# Pairing a nanobody loop with a strand of ubiquitin conjugating enzyme E2 A

A phenylalanine near the start of a beta strand offers a binder two things at once: an aromatic ring to lean on and a backbone open to hydrogen bonding. It belongs to our target, the eukaryotic ubiquitin conjugating enzyme E2 A.

The target sequence: MSTPARRRLMRDFKRPEGTPFEDGTFKLTIEFTEEYPNKPPTVRFISKMFHPNVYADGSICLDILQNRWSPTYDVSSILTSIQSLLDEPNPNSPANSQAAQLYQENKREYEKRVSAIVEQSWRDC

The starting nanobody: QVQLVESGGGLVQAGGSLRLSCAASGRTISSYLMGWYRQAPGKQRELVAAINVGGSTDYGDFVKGRFTISRGNAKNTVYLQMNSLSVEDTAVYYCAAEATAELPGGIKIRITGEYWGQGTQVTVSS

In silico complex, binder last:
Amino acid sequence: MSTPARRRLMRDFKRPEGTPFEDGTFKLTIEFTEEYPNKPPTVRFISKMFHPNVYADGSICLDILQNRWSPTYDVSSILTSIQSLLDEPNPNSPANSQAAQLYQENKREYEKRVSAIVEQSWRDC
Amino acid sequence: QVQLVESGGGLVQAGGSLRLSCAASGRTISSYLMGWYRQAPGKQRELVAAINVGGSTDYGDFVKGRFTISRGNAKNTVYLQMNSLSVEDTAVYYCAAEATAELPGGIKIRITGEYWGQGTQVTVSS
Repeated sequence: MSTPARRRLMRDFKRPEGTPFEDGTFKLTIEFTEEYPNKPPTVRFISKMFHPNVYADGSICLDILQNRWSPTYDVSSILTSIQSLLDEPNPNSPANSQAAQLYQENKREYEKRVSAIVEQSWRDC
Repeated sequence: QVQLVESGGGLVQAGGSLRLSCAASGRTISSYLMGWYRQAPGKQRELVAAINVGGSTDYGDFVKGRFTISRGNAKNTVYLQMNSLSVEDTAVYYCAAEATAELPGGIKIRITGEYWGQGTQVTVSS
């Protein structure tokens, strides 16, 4: 535990930028096949999403769910990768062109649209 | 972790009934949303019935009042009573439990599919 002065300074210091998806509650399905863990499971958002790498049907354009899968990965690995994707969209895997365009050209509007999705996530669950 | 084992499947004539059981071990299922899903050859897996922690139920449209999901009191078991079966109900039936994971930033992910049983075959003959 840091000293009181050090803790106050850390609180006043500008924190790293967080994800616009903060506090969201999202439903995700994972379908394992007989080929698991040699092949990745099928992963899909059921909750409505607005993200450059998430298709309209909820499927996710994420390399570890495709050609970068490893039999050593598990659900925790998948969730860690999804969190990273929520924090930093991958420009090389556009699945939602509107979200990808806003992310690149109008970050303020992107975050506004995501905030609406986060609020909707509470009502959908 | 949670392990789920289905039983009660088999061959039944059209118009007949079966009761499927899903025995859970590792944790009590009273804190989980539980569900039954089915998959026929060449078709996508579909929801049959779900029961939440509070006991509220939801059913796939094709059920039409014929099936009932319930929780077994002290047996850590979920049941699916299937009545008035038809050939269209032939499928492998799976039990599933929904988990919740928390990510940094207060993000909650509700996961269906991490905990699945191996499935039990139901075959309805005409």

Residues are numbered sequentially along each chain, without an antibody numbering scheme. All structures and binding effects here are model predictions, and experiments might show something different.

That phenylalanine is the target's F26. The nanobody's third binding loop, CDR3, runs alongside it, with K108, R110 and T112 pairing with the target backbone between G24 and I30. Binder residues I107, I109 and I111 meet a hydrophobic patch that includes target F21, F26, L28, I30 and L79. Each step mutates the nanobody that is best so far, called the reference.

## The strand and its hydrophobic flank

Step 1 makes I109L/G113L, and the thing to know about this pair is that it strengthens the predicted interaction. Leucine at 109 touches target F26 and L28, just as isoleucine does. At 113, glycine only grazes target I30 and F32, whereas leucine settles against them. Binder E114 also gains backbone hydrogen bonds to those residues, though it ends up near the like-charged target E31. Extra burial and longer strand pairing probably explain the gain, and the pair is carried forward.

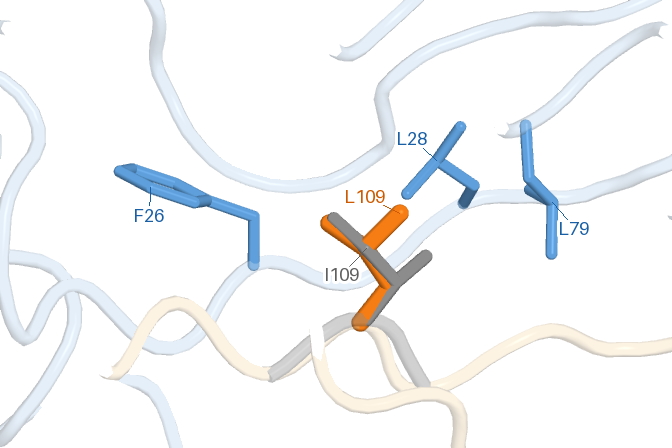
I109L beside target F26, L28 and L79, with the old side chain in gray, the new one in orange and target residues in blue. The close-ups each come from a single predicted structure, whose polar contacts are dashed; the text follows the consensus of the predictions, so the two can differ.

Step 2 models R110E/T112S/E114I, which appears to enhance binding. R110 no longer puts a positive charge beside target K27, and I114 rests against target E31 where a glutamate may have been repelled. S112 keeps its backbone bonds and touches target T29.

Earlier in the loop, binder G106 takes over from G105 in bonding to target D23. I107 gains a backbone hydrogen bond to target Q83 as P104 loses its packing there, and L103 reaches target L79. Charge relief is a plausible cause, though no mutation is tested alone. All three enter the reference.

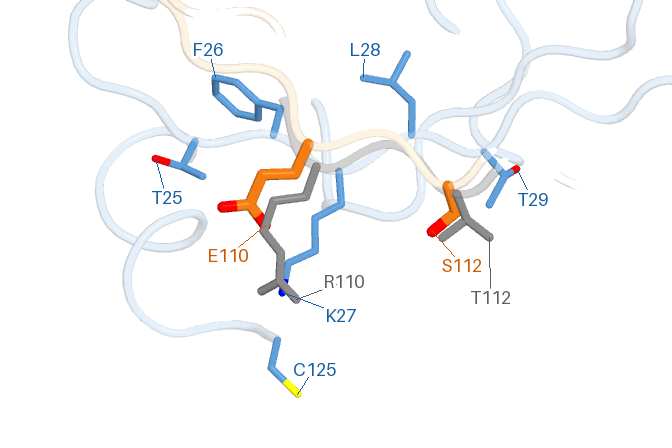
R110E and T112S along target T25 to T29.

In step 3, the predicted affinity of G106L/L113P is severely compromised. In the reference, G106 bonds to target D23 and L113 nestles against target I30, F32 and V75. The variant cannot be placed reliably on the target. Proline may distort the paired strand, but losing a flexible glycine could also matter.

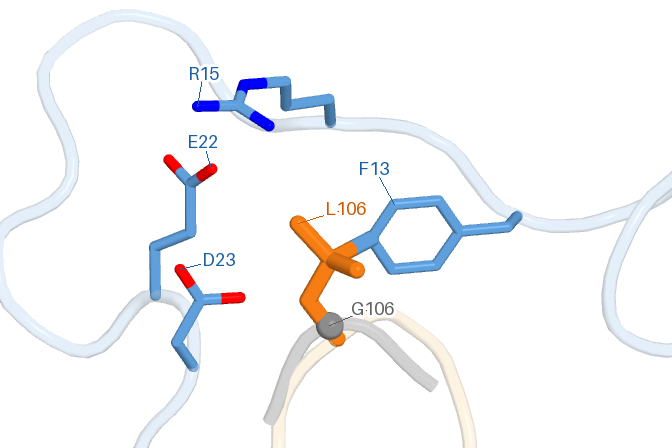
G106L near target R15, E22 and D23.

Step 4 brings L109I/S112D, which greatly weakens the predicted interaction. Before the change, L109 lies against target L28, L79 and Q83, while S112 bonds to L28 and I30 and touches T29. No dependable bound structure emerges afterward. Aspartate is a poor strand former and may be the larger problem, since the starting design docks with I109.

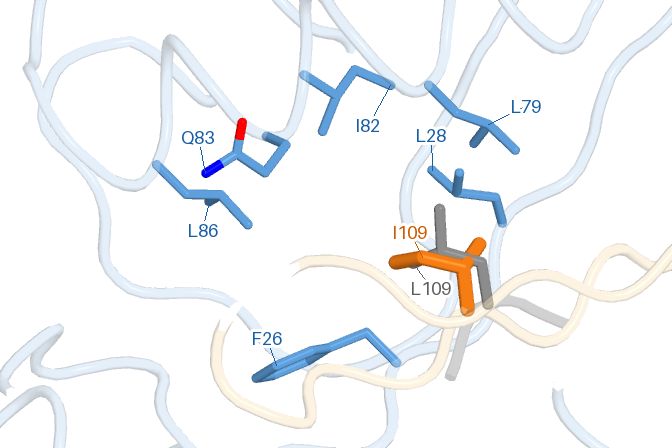
L109I among target L28, L79 and Q83.

Modeled in step 5 is I107V/E110V/I114Y, and it appears to impair binding. The shorter V107 keeps target F21 and F26 but gives up T19, L86 and the hydrogen bond to Q83. V110 trades target T25 for K27, Y114 retains the isoleucine's partners, and binder S112 slips off target T29. Thinner packing may contribute, but the cost cannot be assigned to one mutation.

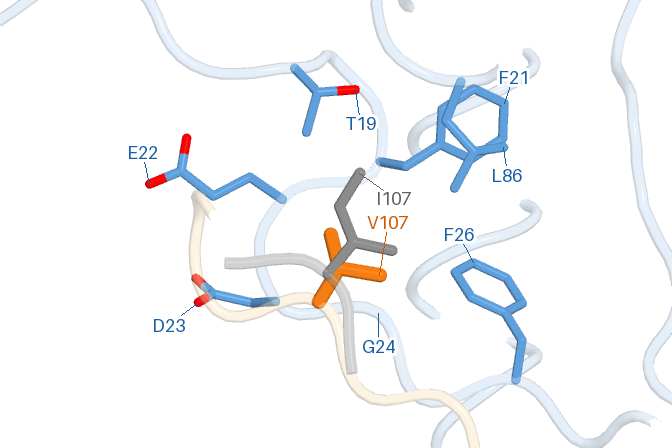
I107V with target T19, F21, F26 and L86.

For step 6, L109I/I114E, expected affinity falls sharply. No trustworthy complex shows what becomes of L109's contacts with target L28, L79 and Q83, or I114's with T29 and E31. Returning an acid to the neighborhood of target E31 is a likely liability.

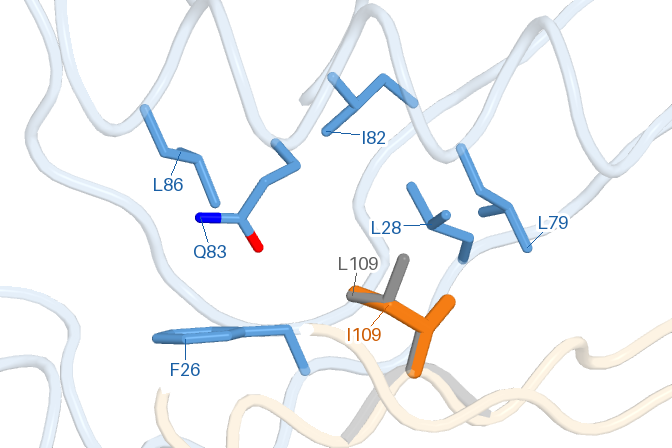
L109I with target F26, L28, L79 and Q83.

The point about step 7, I111L/S112D, is that it leaves the computed interaction much weaker. The reference's I111 sits against target I30 and L79, next to the backbone bonds of S112, but the variant's placement is uncertain. S112D has now accompanied two large losses, which casts suspicion on aspartate without clearing leucine at 111.

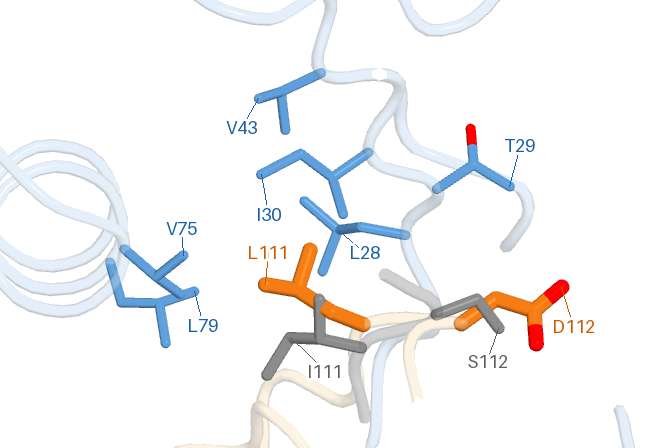
I111L and S112D near target L28, T29, I30 and L79.

Step 8 models K108P/L109I/L113G, and binding appears badly impaired. With no reliable complex, only the old contacts offer clues. Proline lacks the backbone NH that K108 can use in pairing with target G24 and F26. Isoleucine reshapes the side chain facing target L28, and glycine removes the one covering I30, F32 and V75.

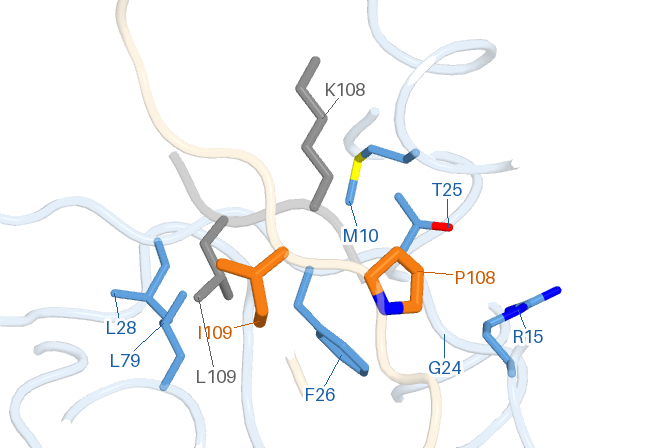
L109I and K108P beside target G24, T25, F26 and L28.

Predicted affinity for step 9, K108P/S112I, is essentially unaltered. P108 keeps the backbone bond to target F26 while losing G24 and T25, and I112 preserves the serine's contacts. Binder L109 shifts from target L28 and Q83 toward F26, and G106 loses its bond to target D23. Proline at 108 is therefore tolerable in this setting, which points to the other mutations in step 8. The step 2 design remains the reference.

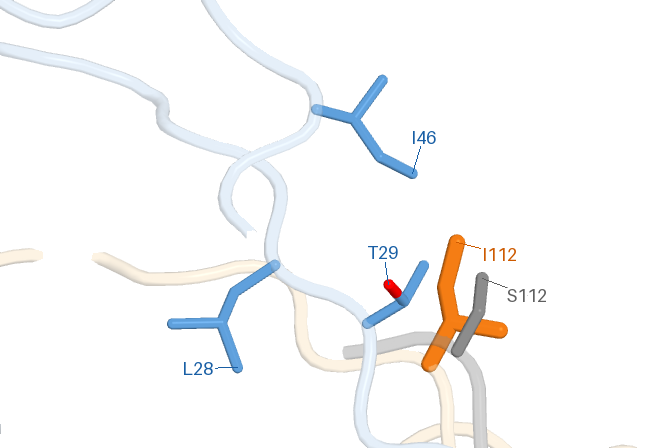
S112I next to target L28 and T29.

## Around the target's acidic residues

Step 10 introduces G106H/I107L/I114Y, which weakens the predicted interaction. H106 keeps the backbone bond to target D23, adds packing against Q83 and D87, and hydrogen bonds to D87. L107 loses target T19 and F26 while leaning on Q83. As in step 5, Y114 keeps the same partners and binder S112 loses target T29. The changes at 107 or 114 may outweigh whatever histidine adds.

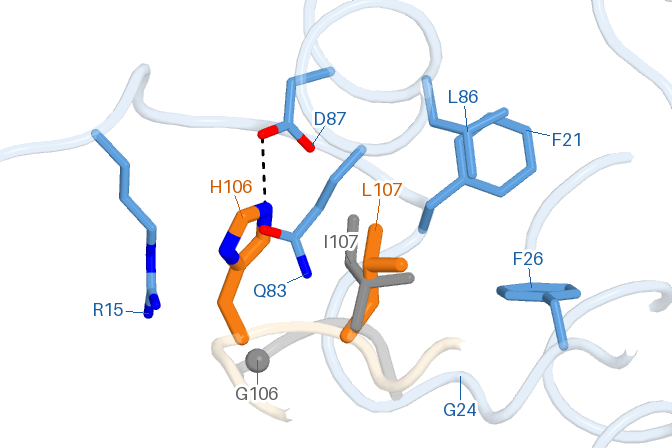
I107L and G106H among target F21, F26, Q83 and D87.

What is modeled in step 11 is P104R/G106R, and it appears to enhance binding. Position 104 only brushes target Q83, whether as proline or arginine. R106 retains the backbone bond to target D23 and forms a salt bridge with D87, despite approaching the positive R15. That bridge is the likeliest source of the gain, although the mutations are not separated. Both join the reference.

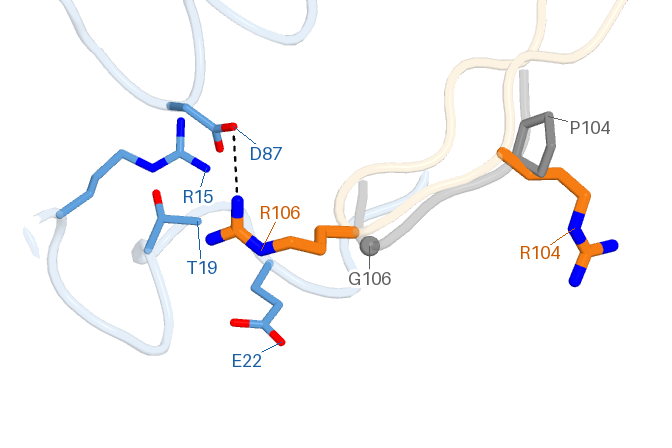
G106R and P104R with target R15, E22 and D87.

With E110F/I114D in step 12, expected affinity is heavily compromised. In the reference, both positions pair with the target strand, E110 touching T25 and I114 touching E31. The variant has no convincing docked arrangement. Aspartate would bring a negative charge toward target E31, while phenylalanine would remove one near K27, and either could hurt.

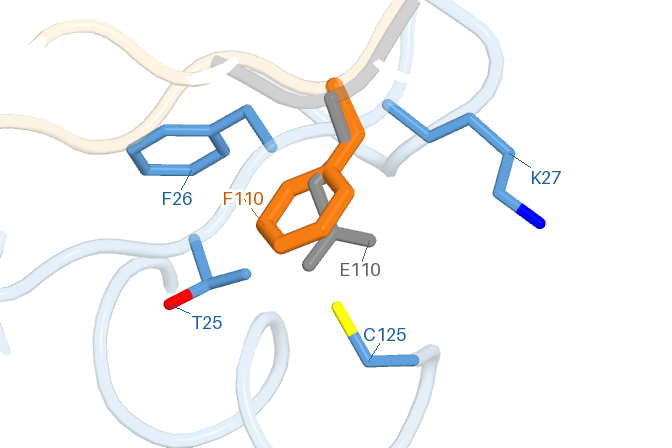
E110F beside target T25, F26 and K27.

## Behind the contact surface

Step 13 changes the nanobody by Y32F/A99E, and the thing to know is that it strengthens the predicted interaction. Neither position 32 in CDR1 nor 99 in CDR3 touches the target consistently, before or after. Elsewhere, binder R106 picks up target E22 and I107 picks up T19. An indirect effect on loop shape is possible, but the contacts do not reveal a cause. This becomes the reference.

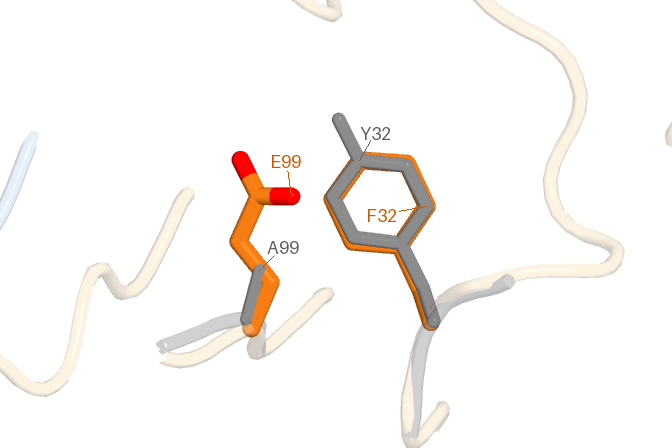
The nanobody's Y32F and A99E, with no target residue near enough to draw.

## Back along the paired strand

Step 14 models I107V/L109I, which appears to leave binding about the same. V107 retains only target F21 and F26, I109 retains only L28, and binder L103 lets go of target L79 and Q83. These losses do not explain the level result, but it cautions against blaming either mutation alone for earlier setbacks. The reference is unchanged.

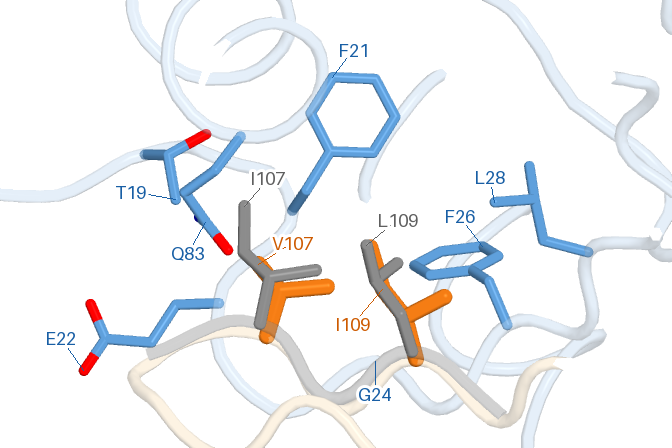
I107V and L109I among target F21, F26, L28 and Q83.

Computed affinity for step 15, L109Q/I114R, is reduced. Q109 still touches target L28 and hydrogen bonds to the backbone of L79, but lacks leucine's packing against L79 and Q83. R114 keeps its backbone bonds without resting on target E31, and no salt bridge appears. Binder L103 also loses target Q83. Polar groups seem a poor trade for packing here.

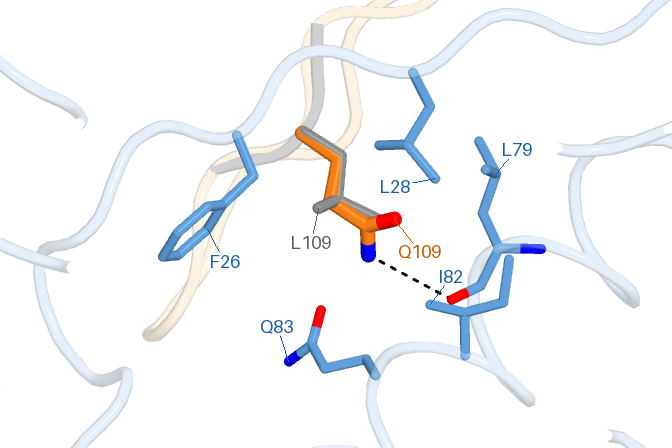
L109Q near target L28, L79 and Q83.

Step 16, K108I/I114E, greatly weakens the predicted interaction. I108 reproduces lysine's contacts with target G24, T25 and F26. E114 keeps its backbone pairing but replaces packing against target E31 with a close approach of like charges. Binder W116 now touches E31 instead of hydrogen bonding to it. Repulsion around E31 is the most natural reading.

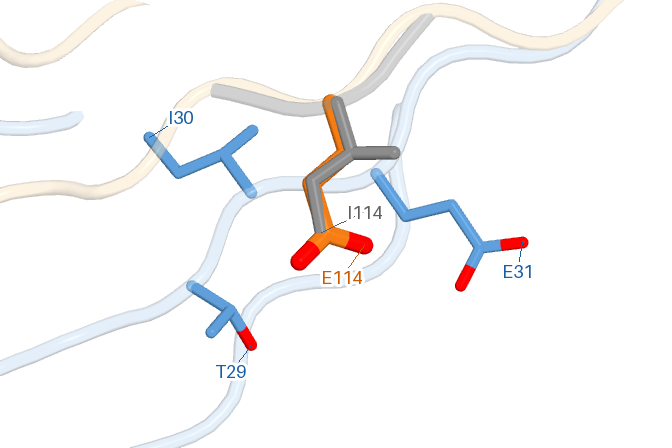
I114E beside target T29, I30 and E31.

Modeled in step 17 is K108L/I114P, and it appears to impair binding severely. The reference pairs K108 with target G24 and F26, and I114 with I30 and F32, but the variant yields no credible complex. Proline at 114 cannot donate a backbone hydrogen bond and may unzip that end of the strand. Leucine's share is unknown.

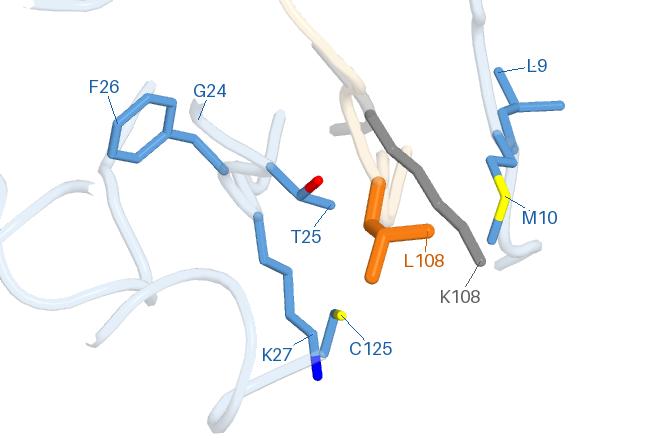
K108L near target G24, T25 and F26.

For step 18, R106G/E110P/I114E, predicted affinity is far lower, and the bound arrangement is unresolved. Each mutation has a plausible cost. Glycine forfeits the salt bridge to target D87, proline would interrupt pairing with F26 and L28, and glutamate again puts an acid by E31.

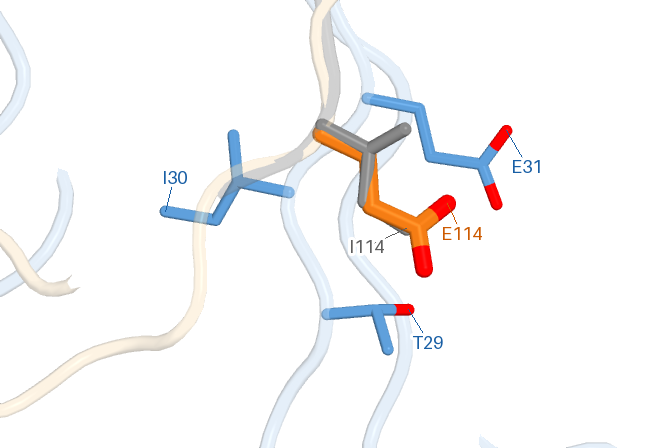
I114E with target T29, I30 and E31, the variant laid onto the earlier design's pose.

## The whole interface

The best design is the one from step 13, predicted to bind far better than the start. It carries Y32F/A99E/P104R/G106R/I109L/R110E/T112S/G113L/E114I.

Its sequence: QVQLVESGGGLVQAGGSLRLSCAASGRTISSFLMGWYRQAPGKQRELVAAINVGGSTDYGDFVKGRFTISRGNAKNTVYLQMNSLSVEDTAVYYCAAEETAELRGRIKLEISLIYWGQGTQVTVSS

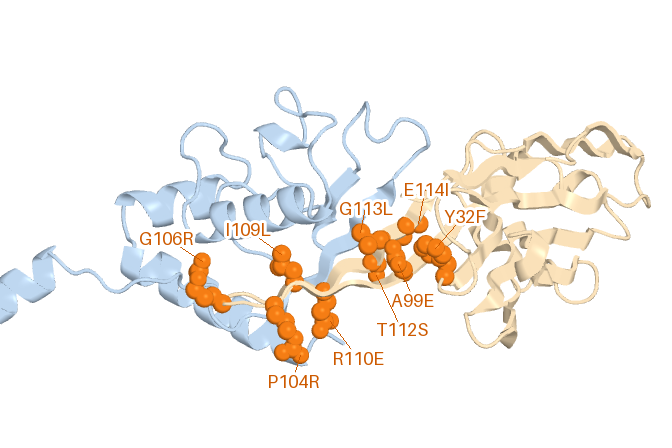
The final complex, with the target in pale blue, the binder in pale orange and side chains that differ from the start as orange spheres.

The predictions favor a CDR3 that extends the target's sheet. Binder positions 108, 110, 112 and 114 pair with the target backbone from G24 to F32, and framework residue W116 continues the run. Between them, hydrophobic side chains at 107, 109, 111 and 113 cover the patch spanning the target's strand and helix. Isoleucine, leucine, isoleucine and leucine fill these places in the best design, though valine at 107 with isoleucine at 109 does about as well.

Around that core, the favored combination has arginine at 106 reaching target D87, glutamate rather than arginine at 110 near target K27, and isoleucine at 114 against target E31. Position 112 accommodates serine, threonine or isoleucine.

The clearest thing to avoid is an acid at 114. Designs also fare worse with aspartate at 112, glutamine at 109, glycine at 113, tyrosine or arginine at 114, or proline at 110, 113 or 114, although proline can be tolerated at 108. Every one of these mutations comes with others, so each preference remains an inference from predicted combinations.